# Antibody substitutions against a Bacteroidota GIY-YIG nuclease family protein

Target sequence: MEHYYVYIIQSEVDGSFYKGFTTDYLKRLAAHNAGLFTYTSRKIPWKLVYVEELPSTKEALQKEWM

Starting antibody Fv, numbered sequentially along each chain: VH: QVHLVQSGAEVKKPGASVKVSCKASGYTFTDYAIHWVRQAPGQRLEWMGWIDPGYGNTRYSQKFQDRVTITRDTSASTAYMELSSLRSEDTAVYYCALIIVDDYGILVVIWGQGTMVTVSS VL: DIVMTQSPDSLAVSLGERATINCKSSQNLLPSSKSPIIVAWYQQKPGQPPKLLFYWTSDRASGVPDRFSGSGSGTDFTLTISSLQAEDVAVYYCHQSGAYSNTFGGGTKVEIK

Backbone model:
Amino acid sequence: MEHYYVYIIQSEVDGSFYKGFTTDYLKRLAAHNAGLFTYTSRKIPWKLVYVEELPSTKEALQKEWM
Amino acid sequence: QVHLVQSGAEVKKPGASVKVSCKASGYTFTDYAIHWVRQAPGQRLEWMGWIDPGYGNTRYSQKFQDRVTITRDTSASTAYMELSSLRSEDTAVYYCALIIVDDYGILVVIWGQGTMVTVSS
Amino acid sequence: DIVMTQSPDSLAVSLGERATINCKSSQNLLPSSKSPIIVAWYQQKPGQPPKLLFYWTSDRASGVPDRFSGSGSGTDFTLTISSLQAEDVAVYYCHQSGAYSNTFGGGTKVEIK
């Protein structure tokens, strides 16, 4: 069963924030700092400042409806 | 479907320039960087640089930074790579490429079909 | 820049046998929250663009058969084909990329013995 997370990262360059959604927030942070996303690539490096776990209800509900 | 379609093969003389186009479709053009990679016959792949199509900023490999210019036209969803002061060793297939990562971390790489550039006297 | 050195340059393996391809980086590629490096493997057949096999060292790309595996850490990375098939004849490249670096290995040509 996968768990979903809302995360917020903060640029160490200018203090700006980016909010995202993922199933693996540490790997997602690594992807931002590896330059895979244009918006965040301009302000690398980023640090993780917030994580909130969401239940995987969305995927479970989708499977039930199938 | 995400597609990258490149301009056709080119034959150039030493000292000339070449400009290869890469037309993107099937996604929002400004969301992902366009990379340029070349491969001389029988040789390794070489990364040349990338462009952020939204902002227009670029990063170049040190080897090519003095001769390569990467640009885009957002209204045409097209990136361009221009290589100047061509030499015979610039004979290669030139690719554009795109890396997409979804919310689950699944990574897909999309390549253009390649553009053969031949530099001969 | 980070140099990726592949070995061997070429490899001949009997059908159904194991093929092992090694890649060594000039710098330690341990994951870092500030400077992470993606290690990838590509397969390339003549006249075609490369096909992604693995990323983040061991994450399998879509459609890659189970006989392929990627592993490694630090400076040493390995692509393994557990039981070579005819369609696996190709050149294989390791690749590293990050915010500030992007290099391919020299390639390993895999052939049937």

All structures and binding changes here are computed predictions, not observations.

## Lysine in place of heavy Asp102, glutamate in place of light Pro36

Problem: Do these substitutions reduce predicted affinity for the target?

Solution: Yes, sharply, so the starting design remains the parent sequence. Heavy Asp102 makes a backbone hydrogen bond to target Arg28, and light Pro36 rests against target Ala30, Asn33 and Ala34. The variant has no reliable pose, so its contacts cannot show which substitution is responsible.

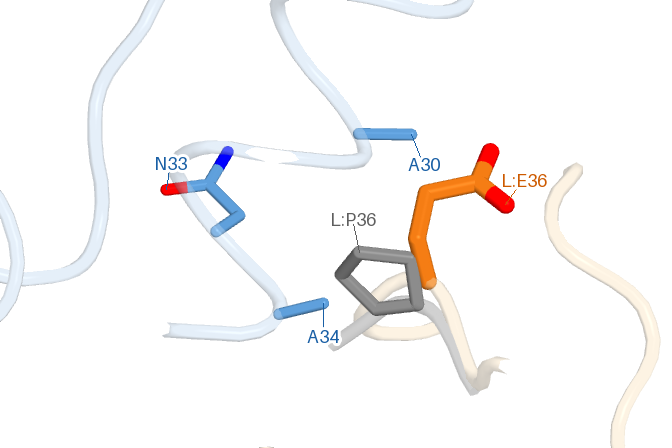
Glutamate (orange) in place of light Pro36 (gray), overlaid on the parent pose beside target Ala30, Asn33 and Ala34 (blue). The close-ups each come from a single predicted structure, whose polar contacts are dashed; the discussion ignores those that don't recur across predictions.

## Isoleucine in place of heavy Asp102, methionine in place of light Tyr100

Problem: Does this variant bring stronger predicted binding than the parent sequence?

Solution: No, predicted binding weakens greatly, and neither substitution is kept. The pose is again uncertain. Light Tyr100 only grazes target Ile44, so suspicion falls on losing heavy Asp102, whose negative charge may suit the neighborhood of target Arg28.

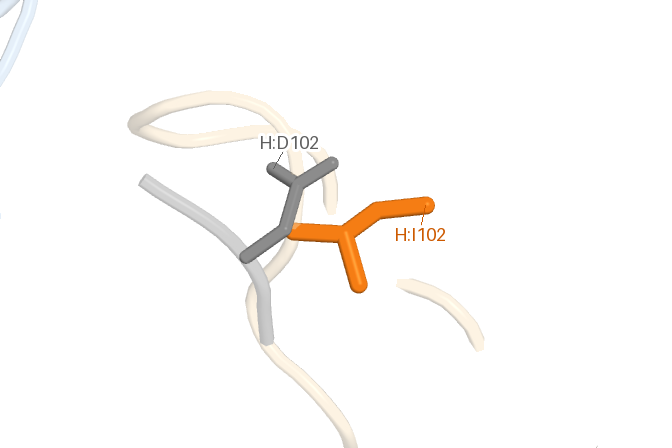
Isoleucine in place of heavy Asp102, with no target residue close enough to draw.

## Aspartate in place of heavy Tyr104, valine in place of light Pro36

Problem: Is this variant worth synthesizing for tighter binding?

Solution: No, it is predicted to bind far worse, and the parent stays. Heavy Tyr104 hydrogen-bonds to target Tyr4 and lies against Tyr4 and Thr23. Aspartate lacks its ring, while valine frees a light-chain backbone that proline restrains. Without a dependable pose, either could be the cause.

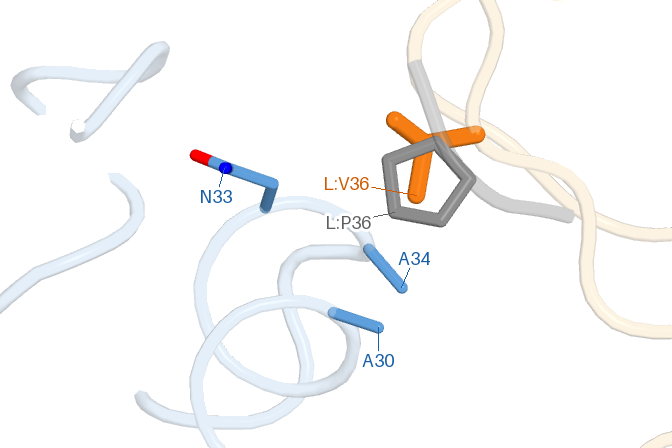
Valine in place of light Pro36, overlaid on the parent pose near target Ala30, Asn33 and Ala34.

## Asparagine in place of heavy Asp52, serine in place of light Pro36

Problem: Does this pair lower the computed affinity?

Solution: Yes, it falls, and the pair is dropped. Heavy Asp52 merely touches target Thr38, whereas asparagine hydrogen-bonds to target Thr38, Ser41 and the Gly35 backbone. Light Ser36 hydrogen-bonds to target Asn33. However, the pose shifts, costing heavy Asp102 and Asp103 their bonds to target Arg28 and Thr22, which may outweigh the gains.

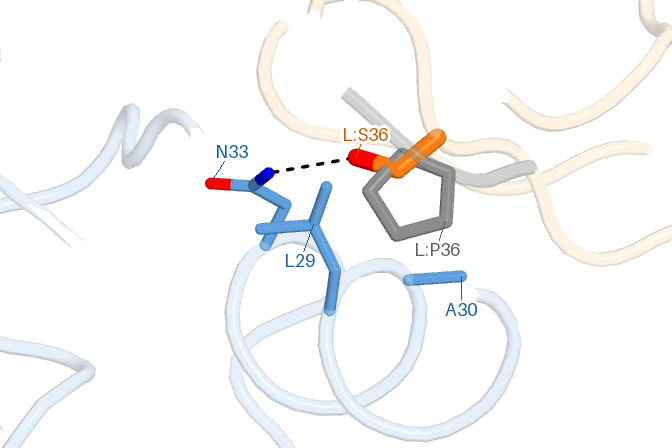
Serine in place of light Pro36 near target Leu29, Ala30 and Asn33, with the parent overlaid on the new pose.

## Asparagine in place of heavy Asp103, histidine in place of light Tyr100

Problem: Is binding expected to be stronger than the parent's?

Solution: No, it is predicted to be much weaker, with no trustworthy pose, so the parent stands. Heavy Asp103 forms a salt bridge with target Arg28, makes a backbone hydrogen bond to Thr22 and touches Phe21. Asparagine has a similar shape but no charge, a plausible cause, although histidine could contribute.

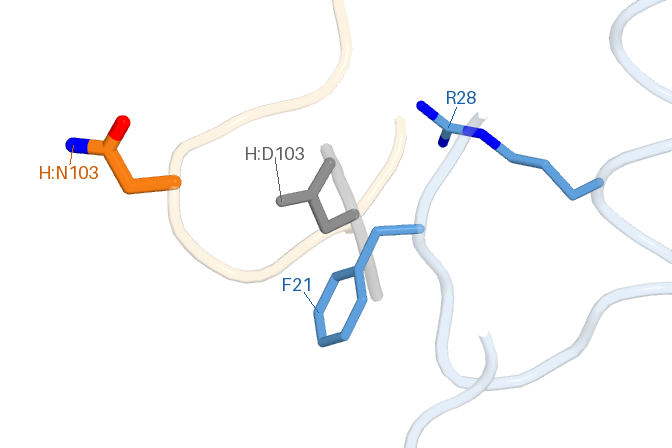
Asparagine in place of heavy Asp103, overlaid on the parent pose near target Phe21 and Arg28.

## Glycine in place of both heavy Asp103 and light Tyr100

Problem: Would this variant be worth making as a tighter binder?

Solution: No, modelled binding is far worse, and it is discarded. No pose is convincing. Glycine cannot form the salt bridge to target Arg28 and may loosen both loops, but the two substitutions cannot be judged separately.

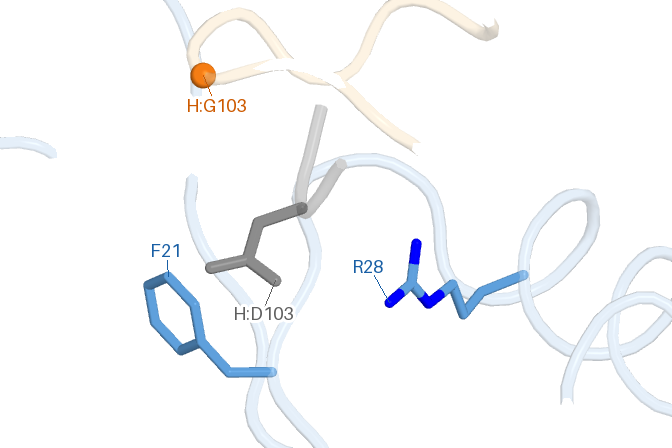
Glycine in place of heavy Asp103, overlaid on the parent pose near target Phe21 and Arg28.

## Leucine in place of heavy Gly105, proline in place of light Ser33

Problem: Do these substitutions diminish predicted affinity?

Solution: No, it increases, and this variant becomes the parent sequence. Heavy Gly105 has no stable contact, but leucine nestles against target Asp24, Lys27 and Arg28, probably covering the nonpolar stems of their side chains. Light Pro33 retains serine's backbone hydrogen bond to target Asn33. The gain comes despite lost heavy-chain contacts with target Tyr4 and Thr22.

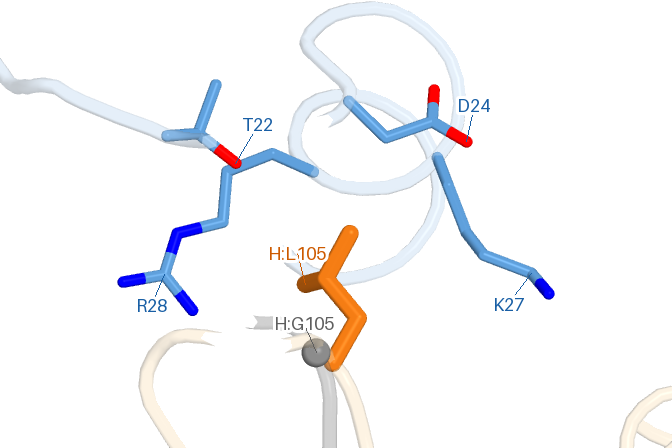
Leucine in place of heavy Gly105, beside target Thr22, Asp24, Lys27 and Arg28.

## Asparagine in place of heavy Asp52, isoleucine in place of heavy Val101

Problem: Does this pair strengthen modelled binding over the parent's?

Solution: Yes, stronger binding is predicted, and both are carried forward. Heavy Asn52, which can donate hydrogen bonds where aspartate cannot, again engages target Gly35, Thr38 and Ser41. Heavy Ile101 keeps valine's contacts with target Leu36 and Phe37. The pose shifts, bringing heavy Trp50 against target Gly35, Ser41 and Ile44, while light Pro33 loses its hydrogen bond. Asparagine's earlier setback suggests that context matters.

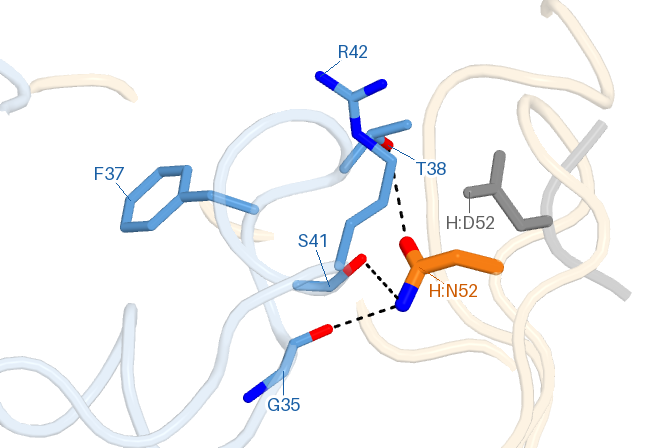
Asparagine in place of heavy Asp52, among target Gly35, Phe37, Thr38, Ser41 and Arg42.

## Glutamine in place of both heavy Asn57 and heavy Leu105

Problem: Is this variant worth synthesizing to gain affinity?

Solution: No, it is expected to bind much worse, so the parent is retained. Heavy Asn57 hydrogen-bonds to the side chain and backbone of target Ser41; the longer glutamine keeps only the contact with target Arg42. Polar heavy Gln105 loses leucine's hold on target Asp24, Lys27 and Arg28. Both losses probably matter.

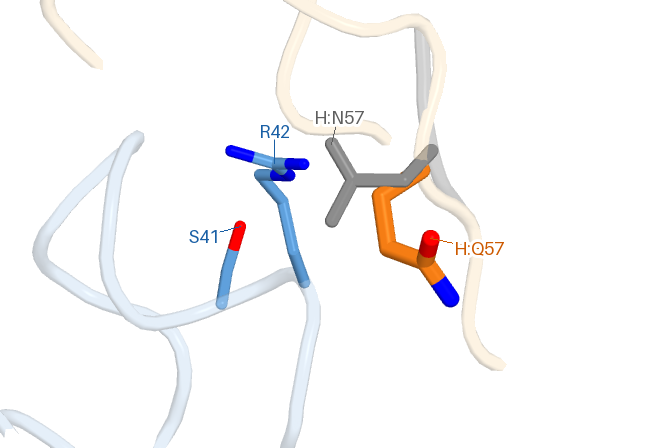
Glutamine in place of heavy Asn57, near target Ser41 and Arg42.

## Arginine in place of heavy Tyr104, leucine in place of light Pro31

Problem: Does the computed affinity drop with this pair?

Solution: No, it rises, and the variant becomes the new parent. Light Pro31 only brushes target Leu26, whereas leucine reaches both Leu26 and Lys27. Heavy Arg104 gives up tyrosine's hydrogen bond to target Lys58 and finds no lasting partner. The added nonpolar contact is the likelier explanation, though it is not tested alone.

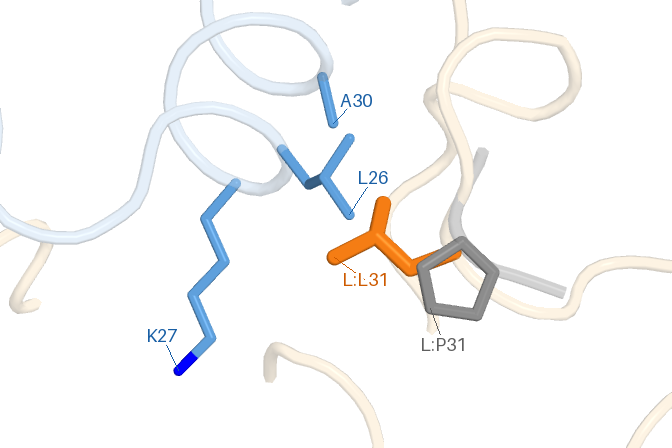
Leucine in place of light Pro31, beside target Leu26, Lys27 and Ala30.

## Phenylalanine in place of heavy Tyr55, valine in place of heavy Ile99

Problem: Is this variant predicted to bind more strongly than the parent?

Solution: No, predicted binding roughly matches the parent's, and neither is adopted. Either ring at heavy position 55 lies against target Thr38, Tyr39 and Arg42, suggesting that the hydroxyl is dispensable. Heavy Val99, though smaller than isoleucine, still reaches target Leu36.

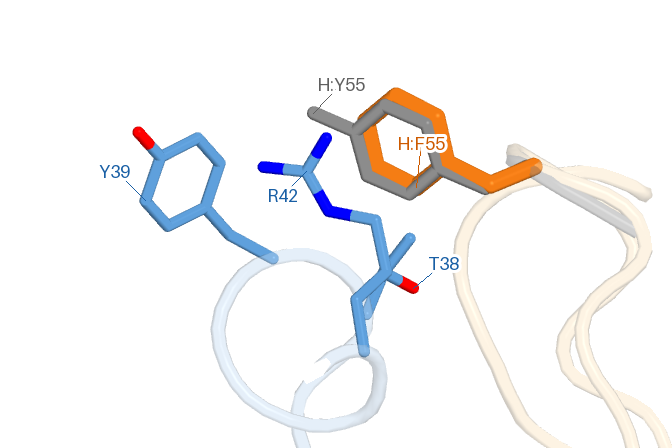
Phenylalanine in place of heavy Tyr55, against target Thr38, Tyr39 and Arg42.

## Threonine in place of heavy Ile106, tyrosine in place of light Ile37

Problem: Does this variant merit synthesis for tighter binding?

Solution: Probably not; computed binding looks unchanged, and the parent stays. Heavy position 106 has no persistent target contact, and light position 37 only skims target Ala30, before or after. Elsewhere, heavy Arg104 gains a salt bridge to target Glu2, perhaps offset by light Pro36 and Ala99 losing contacts with target Asn33.

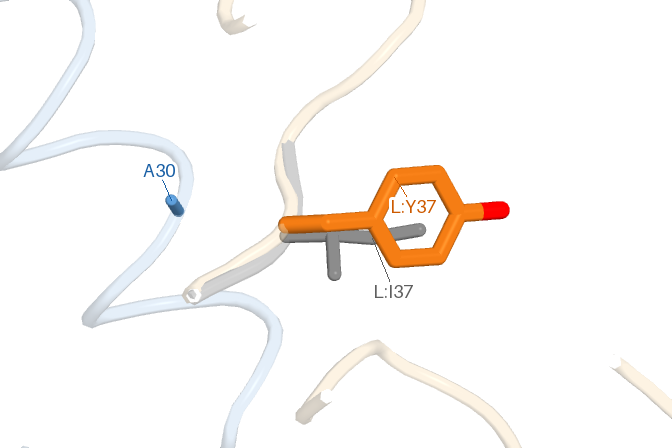
Tyrosine in place of light Ile37, near target Ala30.

## Phenylalanine in place of heavy Tyr55, serine in place of light Pro36

Problem: Do these substitutions reduce modelled affinity?

Solution: No, it seems steady, and the parent is kept. Heavy Phe55 again preserves tyrosine's contacts. Light Pro36 sits against target Leu29, Ala30 and Asn33; serine loses Leu29, keeps Ala30 and hydrogen-bonds to Asn33, apparently an even trade.

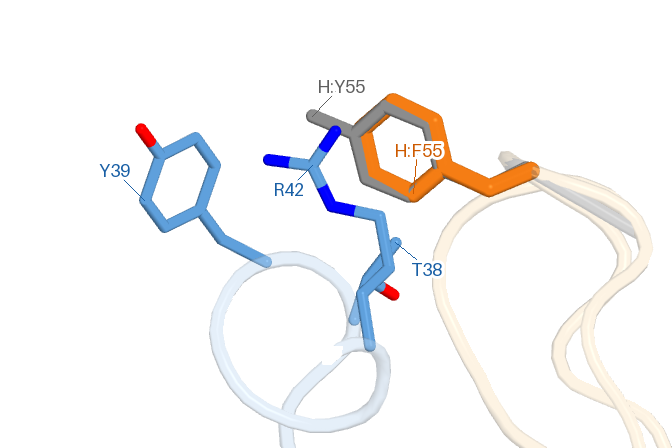
Phenylalanine in place of heavy Tyr55, beside target Thr38, Tyr39 and Arg42.

## Valine in place of heavy Ile99, serine in place of light Pro36

Problem: Does this pair yield stronger predicted binding than the parent?

Solution: No, predicted binding is about equal, so neither is retained. Heavy Val99 still touches target Leu36, and light Ser36 makes the same trade at target Asn33. Serine thus seems tolerated in this parent, although it appears in a weaker variant of the starting design.

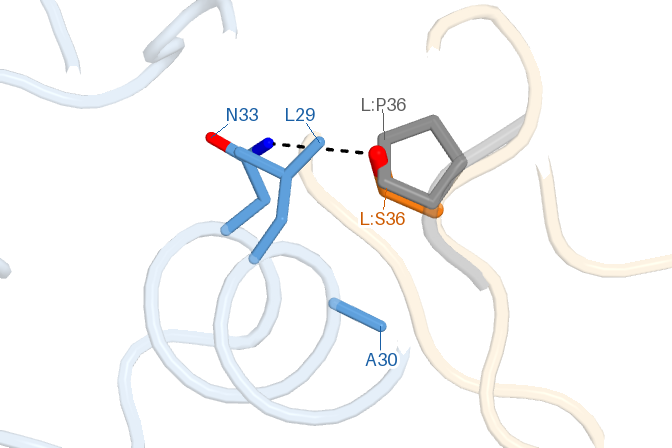
Serine in place of light Pro36, near target Leu29, Ala30 and Asn33.

## Arginine in place of heavy Ile101, glycine in place of heavy Leu105

Problem: Is this variant worth making if the goal is tighter binding?

Solution: No, it is predicted to bind far worse, and is set aside. Heavy Arg101 keeps isoleucine's contact with target Phe37 and gains Ala31, but loses Leu36 and presses positive charge against Arg28. Heavy Gly105 forfeits leucine's contacts with target Asp24, Lys27 and Arg28. Repulsion and lost packing probably both contribute.

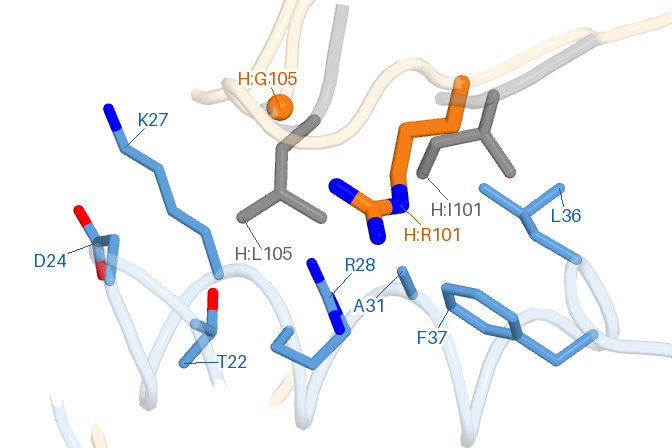
Arginine in place of heavy Ile101 and glycine in place of heavy Leu105, near target Asp24, Lys27, Arg28, Leu36 and Phe37.

## What the predictions favor

The best design carries heavy Asn52, Ile101, Arg104 and Leu105 with light Leu31 and Pro33. It has a confidently modelled interface and far stronger predicted binding than the start.

Final sequence: VH: QVHLVQSGAEVKKPGASVKVSCKASGYTFTDYAIHWVRQAPGQRLEWMGWINPGYGNTRYSQKFQDRVTITRDTSASTAYMELSSLRSEDTAVYYCALIIIDDRLILVVIWGQGTMVTVSS VL: DIVMTQSPDSLAVSLGERATINCKSSQNLLLSPKSPIIVAWYQQKPGQPPKLLFYWTSDRASGVPDRFSGSGSGTDFTLTISSLQAEDVAVYYCHQSGAYSNTFGGGTKVEIK

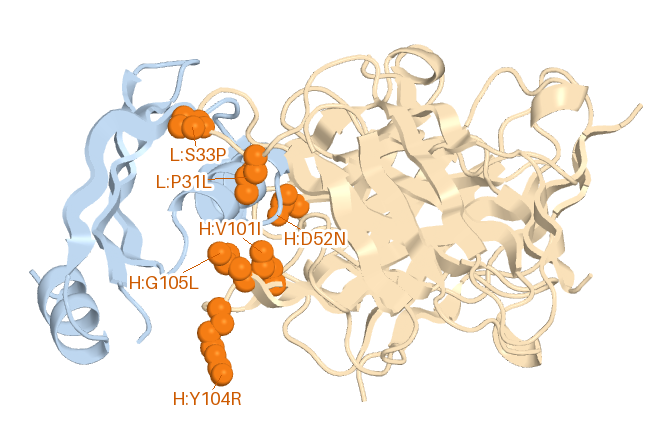
The final complex, with target pale blue, binder pale orange and substituted side chains as orange spheres.

Although substitutions are only tested in pairs, the predictions favor nonpolar side chains along the target helix: heavy Leu105 over target Lys27 and Arg28, and light Leu31 against target Leu26. Light Trp56 and Asp59 also hold target Lys27, by packing and a salt bridge. Target Leu36 and Phe37 suit branched nonpolar residues at heavy positions 99 and 101.

Around target Thr38, Ser41 and Arg42, the predictions favor short amides at heavy positions 52 and 57, flanked by heavy Trp50 and an aromatic ring at heavy position 55. They argue for keeping heavy Asp102 and Asp103, and against positive charge beside target Arg28, glutamine at heavy position 57, or glutamine or glycine at heavy position 105.